The starting design is a 92-residue helical minibinder against a bacterial VOC domain-containing protein. All structures and binding outcomes here are computed predictions, with no measurements behind them.

Target sequence: MHHSRLCALLIDCNTSDIDRAARFWADALGRPVDPDHPGTRGNYRMLETPPDEPIAQIQKVDHESRVHIDIETDDTPAEVARLEALGATVVDRLERWVVMQAPTGQRFCVVRVQRPGFPKNATAWD

Starting design: SDVAELARELLSKLFEYAQRPLTAKDIAMLYRYLFYFVQMEGLNPENRDMENFMEALEDLAAGIEAGASDAVLRRKIKRTYRRLKKLYRQLQ

This is the structural model for those sequences.
């Protein structure tokens, strides 16, 4: 048995001005950029997020703009295997996370637990 | 580097947290650092000091979620501090 849940929504912005992009998304979502968040640095801006909701993050990227998700789990091999059985494929195995691709082509990441309330607010899988 | 700067900032916070019970604000800040270090790209994937630090930080978070006593949490904070200090020295 292992658990997983939606961890984060990452808005990948192909832009020369990450602060302008982050202002748009902050205003659109009603969630200000958190300038004191340790993750608000360089190519990243973190939006203020209630602790019981998925994290919203802005990323400056060099590829076509897209949105991707992170799924958090307490057993990465088990969650990867479950997602492969649903038709996803592994794109890259990194030290701390696995990049996967959905059958519909979207890339997403399987990551370790990063938000409070786990596993109480997560789905249990057998 | 951004990683070294953040490690130094977190060392200062962990030192203070070891002196008193954690507040809700302290806990929120610890989860922000946990999120950052889990999401970090470009680190050496064979960096044992990073893995040892992350294991300690994750164990501290698990202790918080389990409602561990202040004494138990203080021990986990001190362990996390020591492992982060070792990582920080490697990053210099």
């Amino acid at each position: 048995m292992h658990h997983s849940r939606l961890c984060a929504l990452l808005i990948d912005c192909n832009t020369s001005d990450i602060d302008r992009a982050a202002r748009f998304w902050a205003d659109a979502l009603g969630r200000p950029v958190d300038p004191d968040h340790p993750g608000t640095r360089g190519n990243y801006r973190m939006l203020e997020t209630p602790p019981d909701e998925p994290i919203a993050q802005i990323q400056k990227v060099d590829h076509e703009s897209r949105v991707h998700i992170d799924i958090e789990t307490d057993d990465t091999p088990a969650e990867v295997a479950r997602l492969e059985a649903l038709g996803a494929t592994v794109v890259d195995r990194l030290e701390r996370w696995v990049v996967m691709q959905a059958p519909t082509g979207q890339r997403f990441c399987v990551v370790r637990v990063q938000r409070p309330g786990f596993p109480k607010n997560a789905t249990a899988w057998d | 580097s951004d990683v070294a700067e953040l490690a130094r900032e977190l060392l200062s916070k962990l030192f203070e947290y070891a002196q008193r019970p954690l507040t809700a604000k302290d806990i929120a800040m610890l989860y922000r650092y946990l999120f950052y270090f889990v999401q970090m790209e470009g680190l050496n994937p064979e960096n044992r000091d990073m893995e040892n630090f992350m294991e300690a930080l994750e164990d501290l978070a698990a202790g918080i979620e389990a409602g561990a006593s202040d004494a138990v949490l203080r021990r986990k904070i001190k362990r996390t501090y020591r492992r982060l200090k070792k990582l920080y020295r490697q990053l210099q």

The binder's helix 2 supplies most of the interface, reaching the target's Pro38 loop, the strands bearing Met46, Ile55 and Asp70, and the Gln114 loop. Helix 1 meets target Pro38 and Arg41, while helix 3 lies along target Glu95, Arg96, Arg112 and Pro116. Each variant mutates the working design, the best binder so far.

## F35I+E41I

Per the model, binding after F35I+E41I moves downward relative to the starting design. Binder Phe35 rests against target Met46, Ile55, Gln57 and Gln114, and binder Glu41 against target Trp97. The variant has no reliable placement, and neither mutation can be blamed alone.

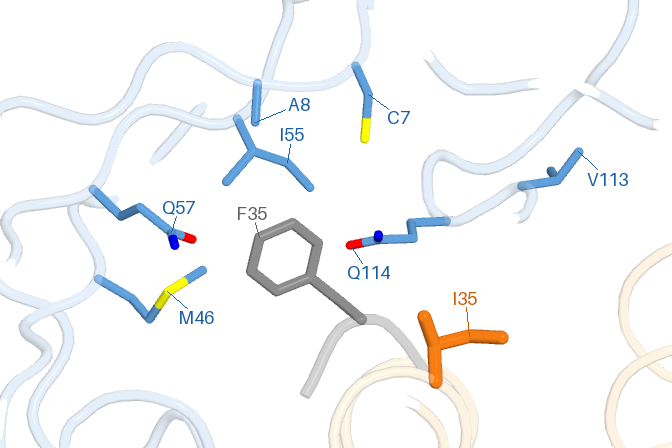
F35I near target Met46, Ile55 and Gln57, with the old side chain gray, the new one orange and target residues blue. Throughout, dashed lines are the polar contacts of just the one model drawn; the description keeps to bonds found in a majority of the models.

## V38P+E58D

Compared with the working design, the binder carrying V38P+E58D shows a predicted loss of affinity. Binder Val38 touches target Gln114, and binder Glu58 forms a salt bridge with target Arg112. Proline may distort helix 2, but the mutations come together and the new contacts are uncertain.

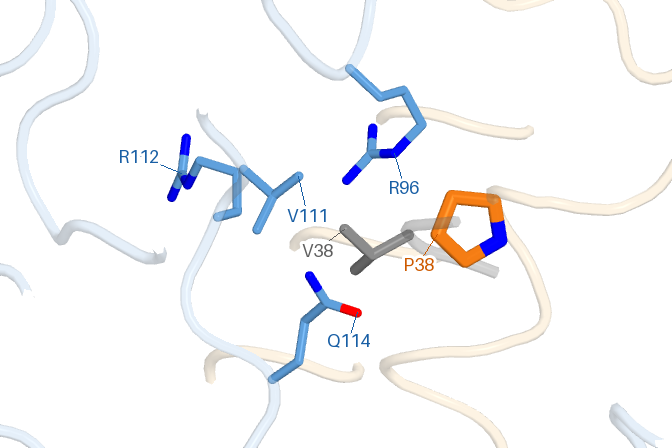
V38P laid onto the earlier design's pose, near target Val111, Arg112 and Gln114.

## Y31N

If we introduce Y31N, we see looser modelled binding. In helix 2, binder Tyr31 lies against target Gln114, Arg115 and Pro116. Asparagine probably cannot cover that loop as the ring does, though no dependable pose shows this.

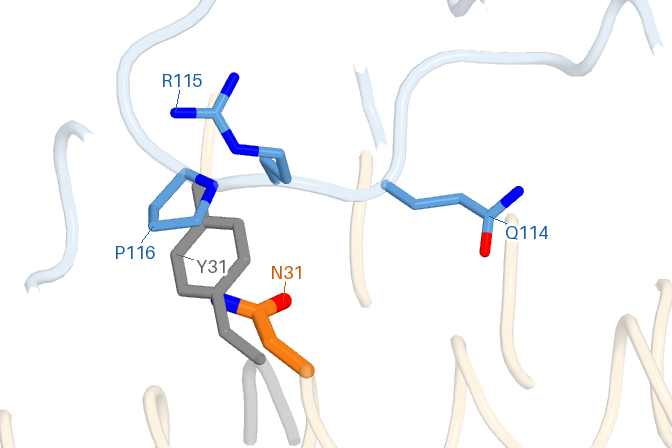
Y31N beside target Gln114, Arg115 and Pro116.

## E58Q

When E58Q is introduced, the predicted complex is about as tight as before. In helix 3, glutamine gives up the salt bridge to target Arg112 but still touches it, and hydrogen-bonds to the target's Val113 backbone. New contacts with target Arg41 and Tyr44 may also compensate. The mutation is not kept.

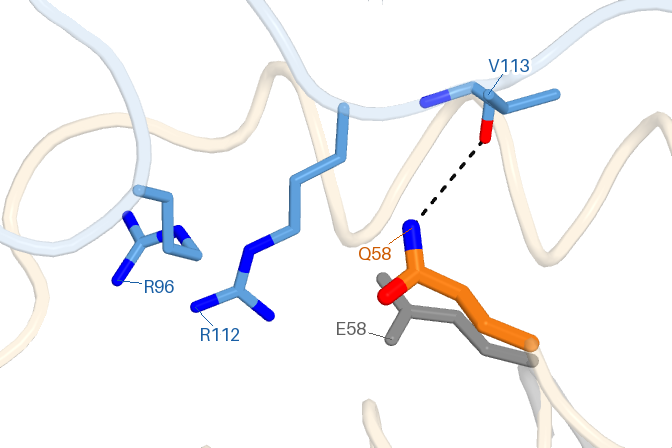
E58Q with target Arg96, Arg112 and Val113.

## E5Q

With E5Q in place, the target is predicted to be engaged about as well as by the working design, which stays unchanged. Binder Glu5 in helix 1 only grazes target Arg41, and glutamine makes no lasting contact. Binder Asp2 pairs with that arginine, while binder Glu41 leaves target Trp97.

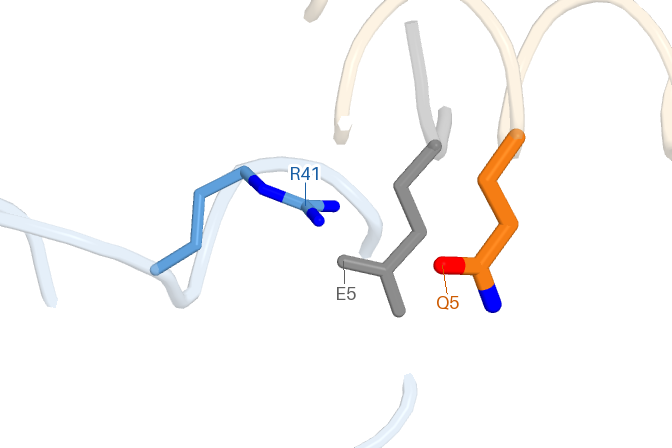
E5Q near target Arg41.

## Y31A

Modelled binding falls after Y31A. Alanine removes the ring that lies along the target's Gln114–Pro116 loop, and the variant cannot be placed with confidence. Lost packing surface is the likely cause.

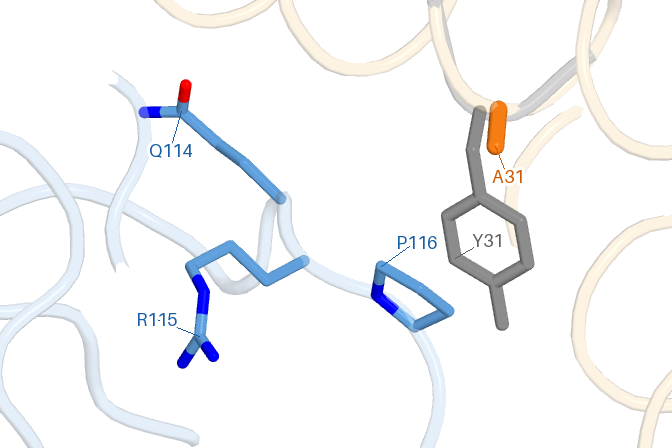
Y31A beside target Gln114, Arg115 and Pro116.

## L34F+M40G

The binder carrying L34F+M40G shows lower computed affinity than the working design. Binder Leu34 contacts target Gln114, and binder Met40 just brushes target Trp97. Phenylalanine could crowd the interface or glycine could loosen helix 2, but no trustworthy structure settles it.

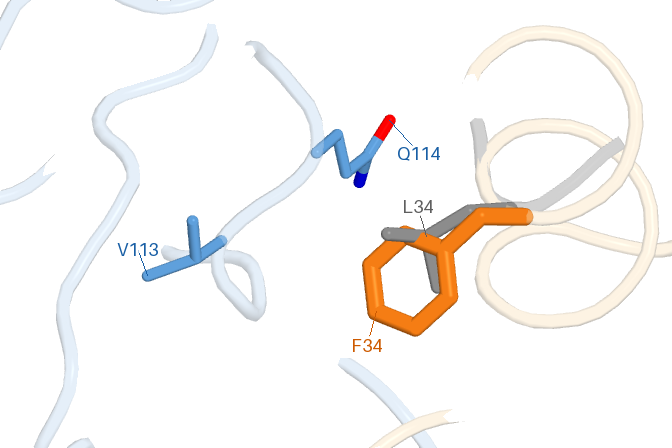
L34F near target Val113 and Gln114.

## Y31V

If we introduce Y31V, we can expect looser binding. No clear pose replaces the tyrosine's fit against target Gln114, Arg115 and Pro116. A small hydrophobic side chain seems a poor substitute for the broad ring.

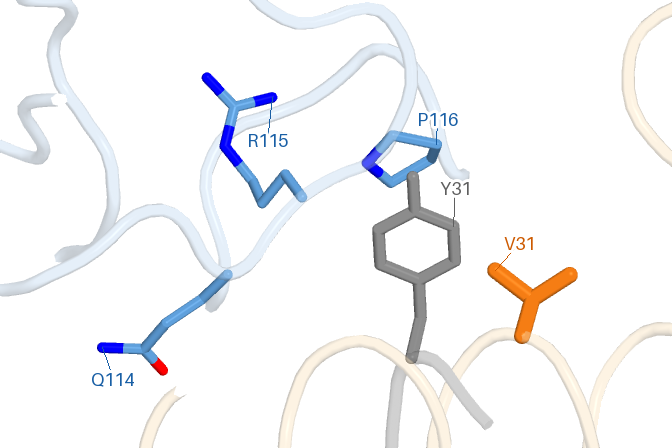
Y31V with target Gln114, Arg115 and Pro116.

## Y31E

When Y31E is introduced, the modelled complex is weaker. Glutamate could in principle pair with target Arg115, which the tyrosine touches, but no reliable pose supports that. Polar, small, branched and acidic replacements all fare worse, suggesting that the ring matters.

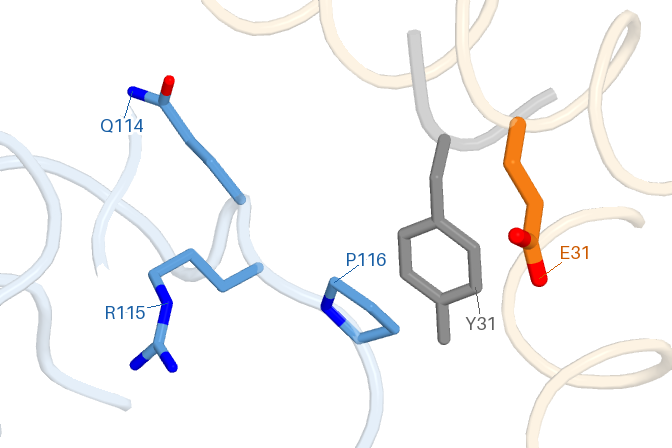
Y31E near target Gln114, Arg115 and Pro116.

## G42K

With G42K in place, predicted engagement of the target is far better than with the working design. Binder Gly42 in helix 2 has no stable contact, whereas lysine forms a salt bridge with target Asp70 and lies against target Trp97 and Cys109. It probably suits this site because its hydrocarbon stem covers nonpolar surface while its tip meets the acid. Elsewhere, binder Met40 gains contact with target Tyr44, and binder Pro45 leaves target Glu95. G42K is carried forward.

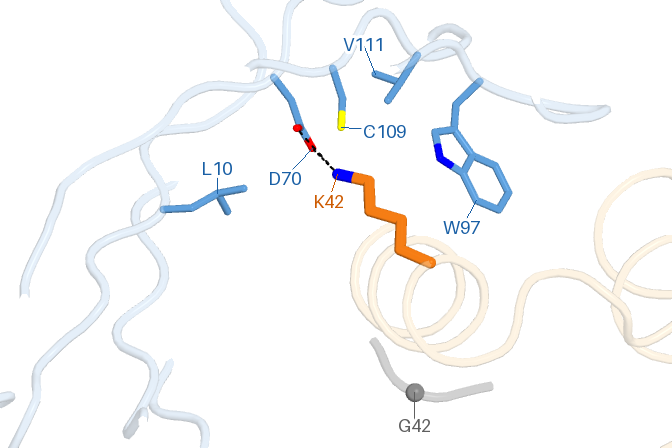
G42K among target Asp70, Trp97 and Cys109, with the old binder laid onto the new pose.

## E65P

Per the model, binding after E65P moves sharply downward. Binder Glu65 rests on target Pro116 and hydrogen-bonds to the target's Gly117 backbone. Proline keeps neither contact and may also bend helix 3.

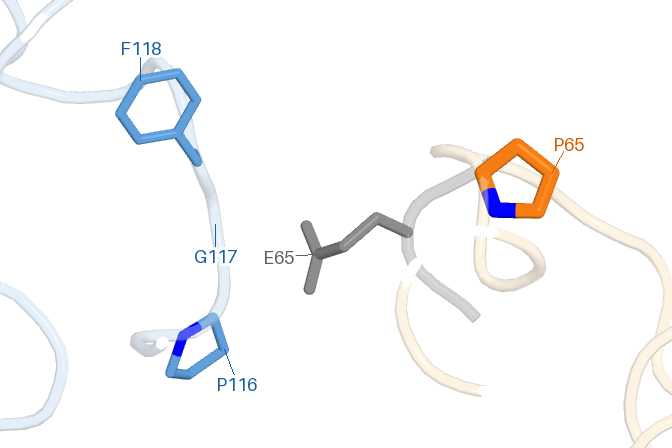
E65P near target Pro116, Gly117 and Phe118.

## R32K

Compared with the working design, the binder carrying R32K shows a predicted gain in affinity. In helix 2, lysine keeps arginine's salt bridge to target Asp34 and its packing against target His37 and Pro38, while binder Met29 loses touch with that proline. The contacts do not explain the gain. R32K joins the working design.

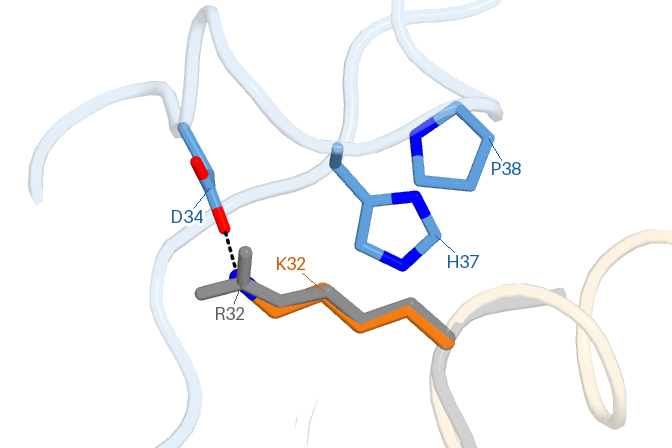
R32K with target Asp34, His37 and Pro38.

## Y33V

If we introduce Y33V, we see much looser computed binding. Binder Tyr33 in helix 2 sits against target Pro38, and the variant has no convincing placement. Aromatic rings pack well with proline, so losing the ring plausibly accounts for the drop.

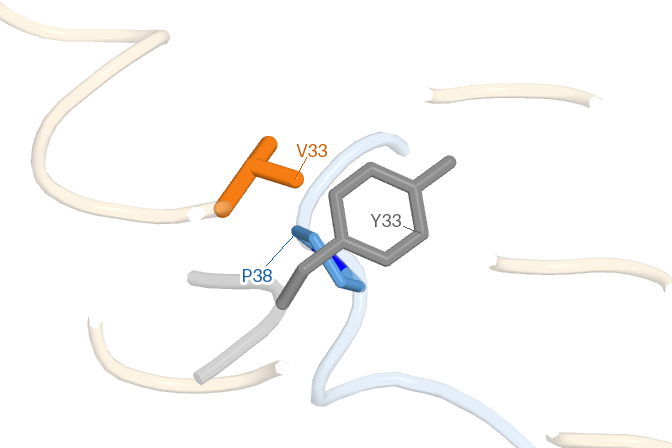
Y33V beside target Pro38.

## E65Y

When E65Y is introduced, the predicted complex is weaker. Tyrosine touches target Val113 and Phe118 in place of Pro116 and Gly117, and binder Gln39 loses its hydrogen bond to target Asp70. The new packing apparently cannot replace glutamate's hold on the loop.

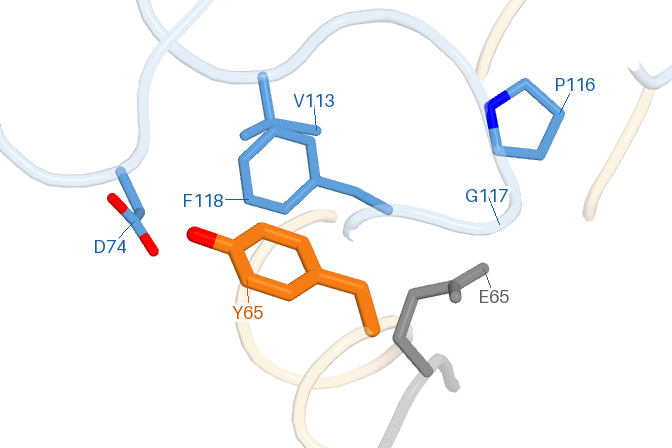
E65Y among target Val113, Pro116, Gly117 and Phe118.

## L6A+E51F

With L6A+E51F in place, the target is engaged better in the model. In helix 1, binder Leu6 contacts target Pro38 and Arg41, while alanine only skims the arginine. Binder Tyr36 now touches both, and the arginine trades a salt bridge with binder Glu5 for a backbone hydrogen bond with binder Asp2.

In helix 3, binder Phe51 meets target Glu95 and Arg96 as glutamate does, but without putting a negative charge beside Glu95. That may relieve repulsion, although neither mutation is tested alone. Both are carried forward.

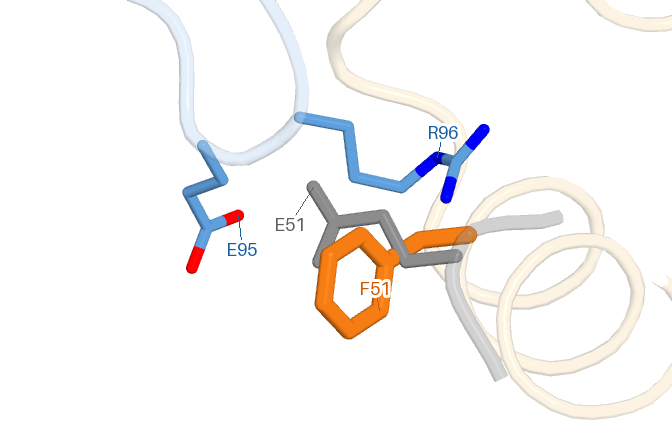
E51F beside target Glu95 and Arg96.

## E9F+F35L

Modelled binding drops steeply after E9F+F35L. Binder position 9 loses its salt bridge to target Arg41. At binder position 35, leucine keeps target Ile55 and picks up Gln114, but loses Ala8, Met46 and Gln57. Either the missing charge pair or the reduced coverage of the strands could be responsible.

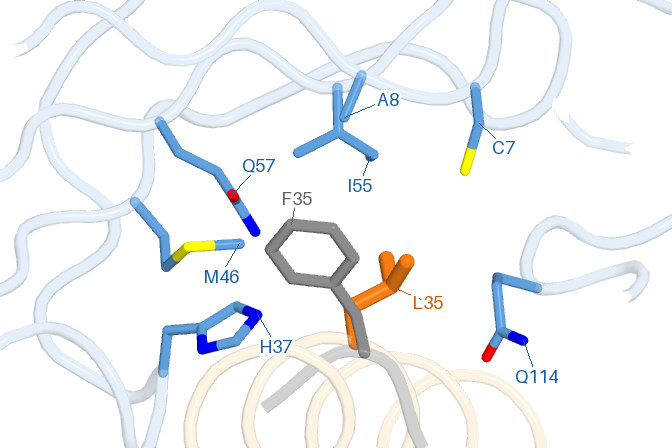
F35L among target Ala8, Met46, Ile55, Gln57 and Gln114.

## E58D

The binder carrying E58D shows essentially no change in predicted affinity. Aspartate retains glutamate's salt bridges to target Arg96 and Arg112, losing only the packing against the latter. It is not kept, but its tolerance here points toward proline as the problem in V38P+E58D.

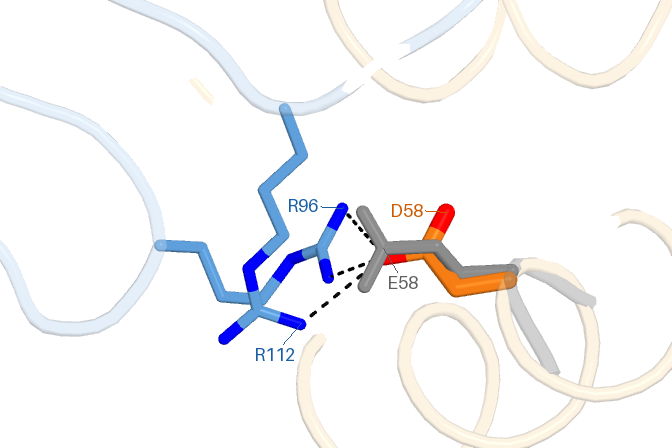
E58D with target Arg96 and Arg112.

## Y33R+E58Q

If we introduce Y33R+E58Q, we can expect far looser binding. Binder Arg33 still touches target Pro38, and binder Gln58 touches target Arg112 but loses the salt bridges to it and Arg96. E58Q alone is neutral in the starting design, so losing the tyrosine ring is the likelier cause, though the backgrounds differ.

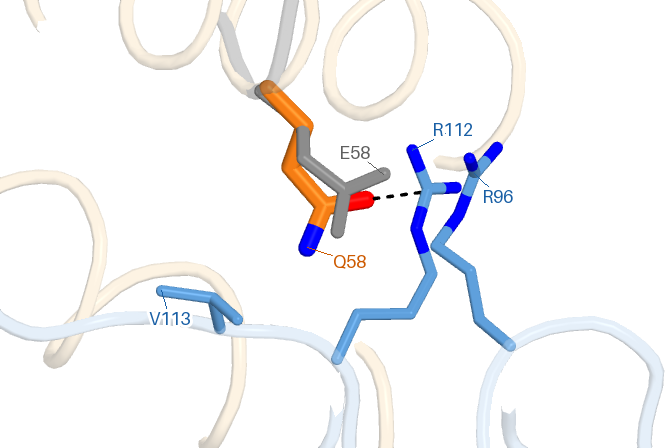
E58Q near target Arg96, Arg112 and Val113.

## Final design

The best design overall is L6A+R32K+G42K+E51F, with a confidently modelled interface and far better predicted binding than the start.

Final sequence: SDVAEAARELLSKLFEYAQRPLTAKDIAMLYKYLFYFVQMEKLNPENRDMFNFMEALEDLAAGIEAGASDAVLRRKIKRTYRRLKKLYRQLQ

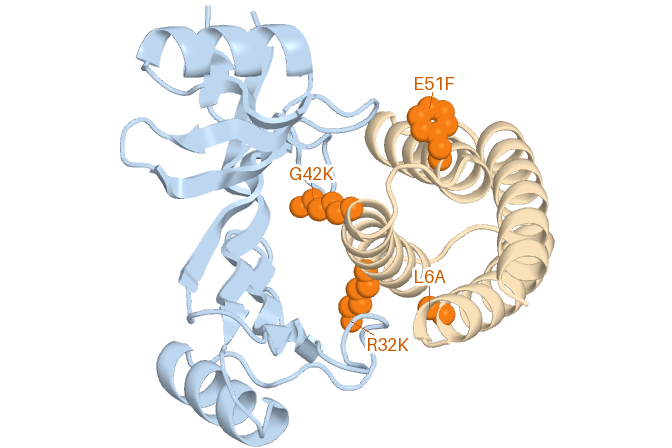
The final complex, with the target pale blue, the binder pale orange and side chains that differ from the start as orange spheres.

## What the target wants

The predictions favor an interface carried by helix 2. Lysine at binder position 42, reaching target Asp70 alongside Trp97 and Cys109, gives the largest predicted gain. Tyrosine is favored at binder positions 31 and 33, against target Pro116 and Pro38 respectively, and lysine outperforms arginine at 32, opposite target Asp34. On helix 3, glutamate is preferred at 65, by the target's Gly117 backbone, while 58 tolerates aspartate or glutamine as single mutations.

Paired mutations give less certain support for binder Phe35 on the target's strands, binder Glu9 opposite target Arg41, and binder Ala6 together with Phe51. The predictions argue against removing the rings at 31 and 33, putting proline into the contacting helices, or trading the hydrogen bond at 65 for aromatic bulk.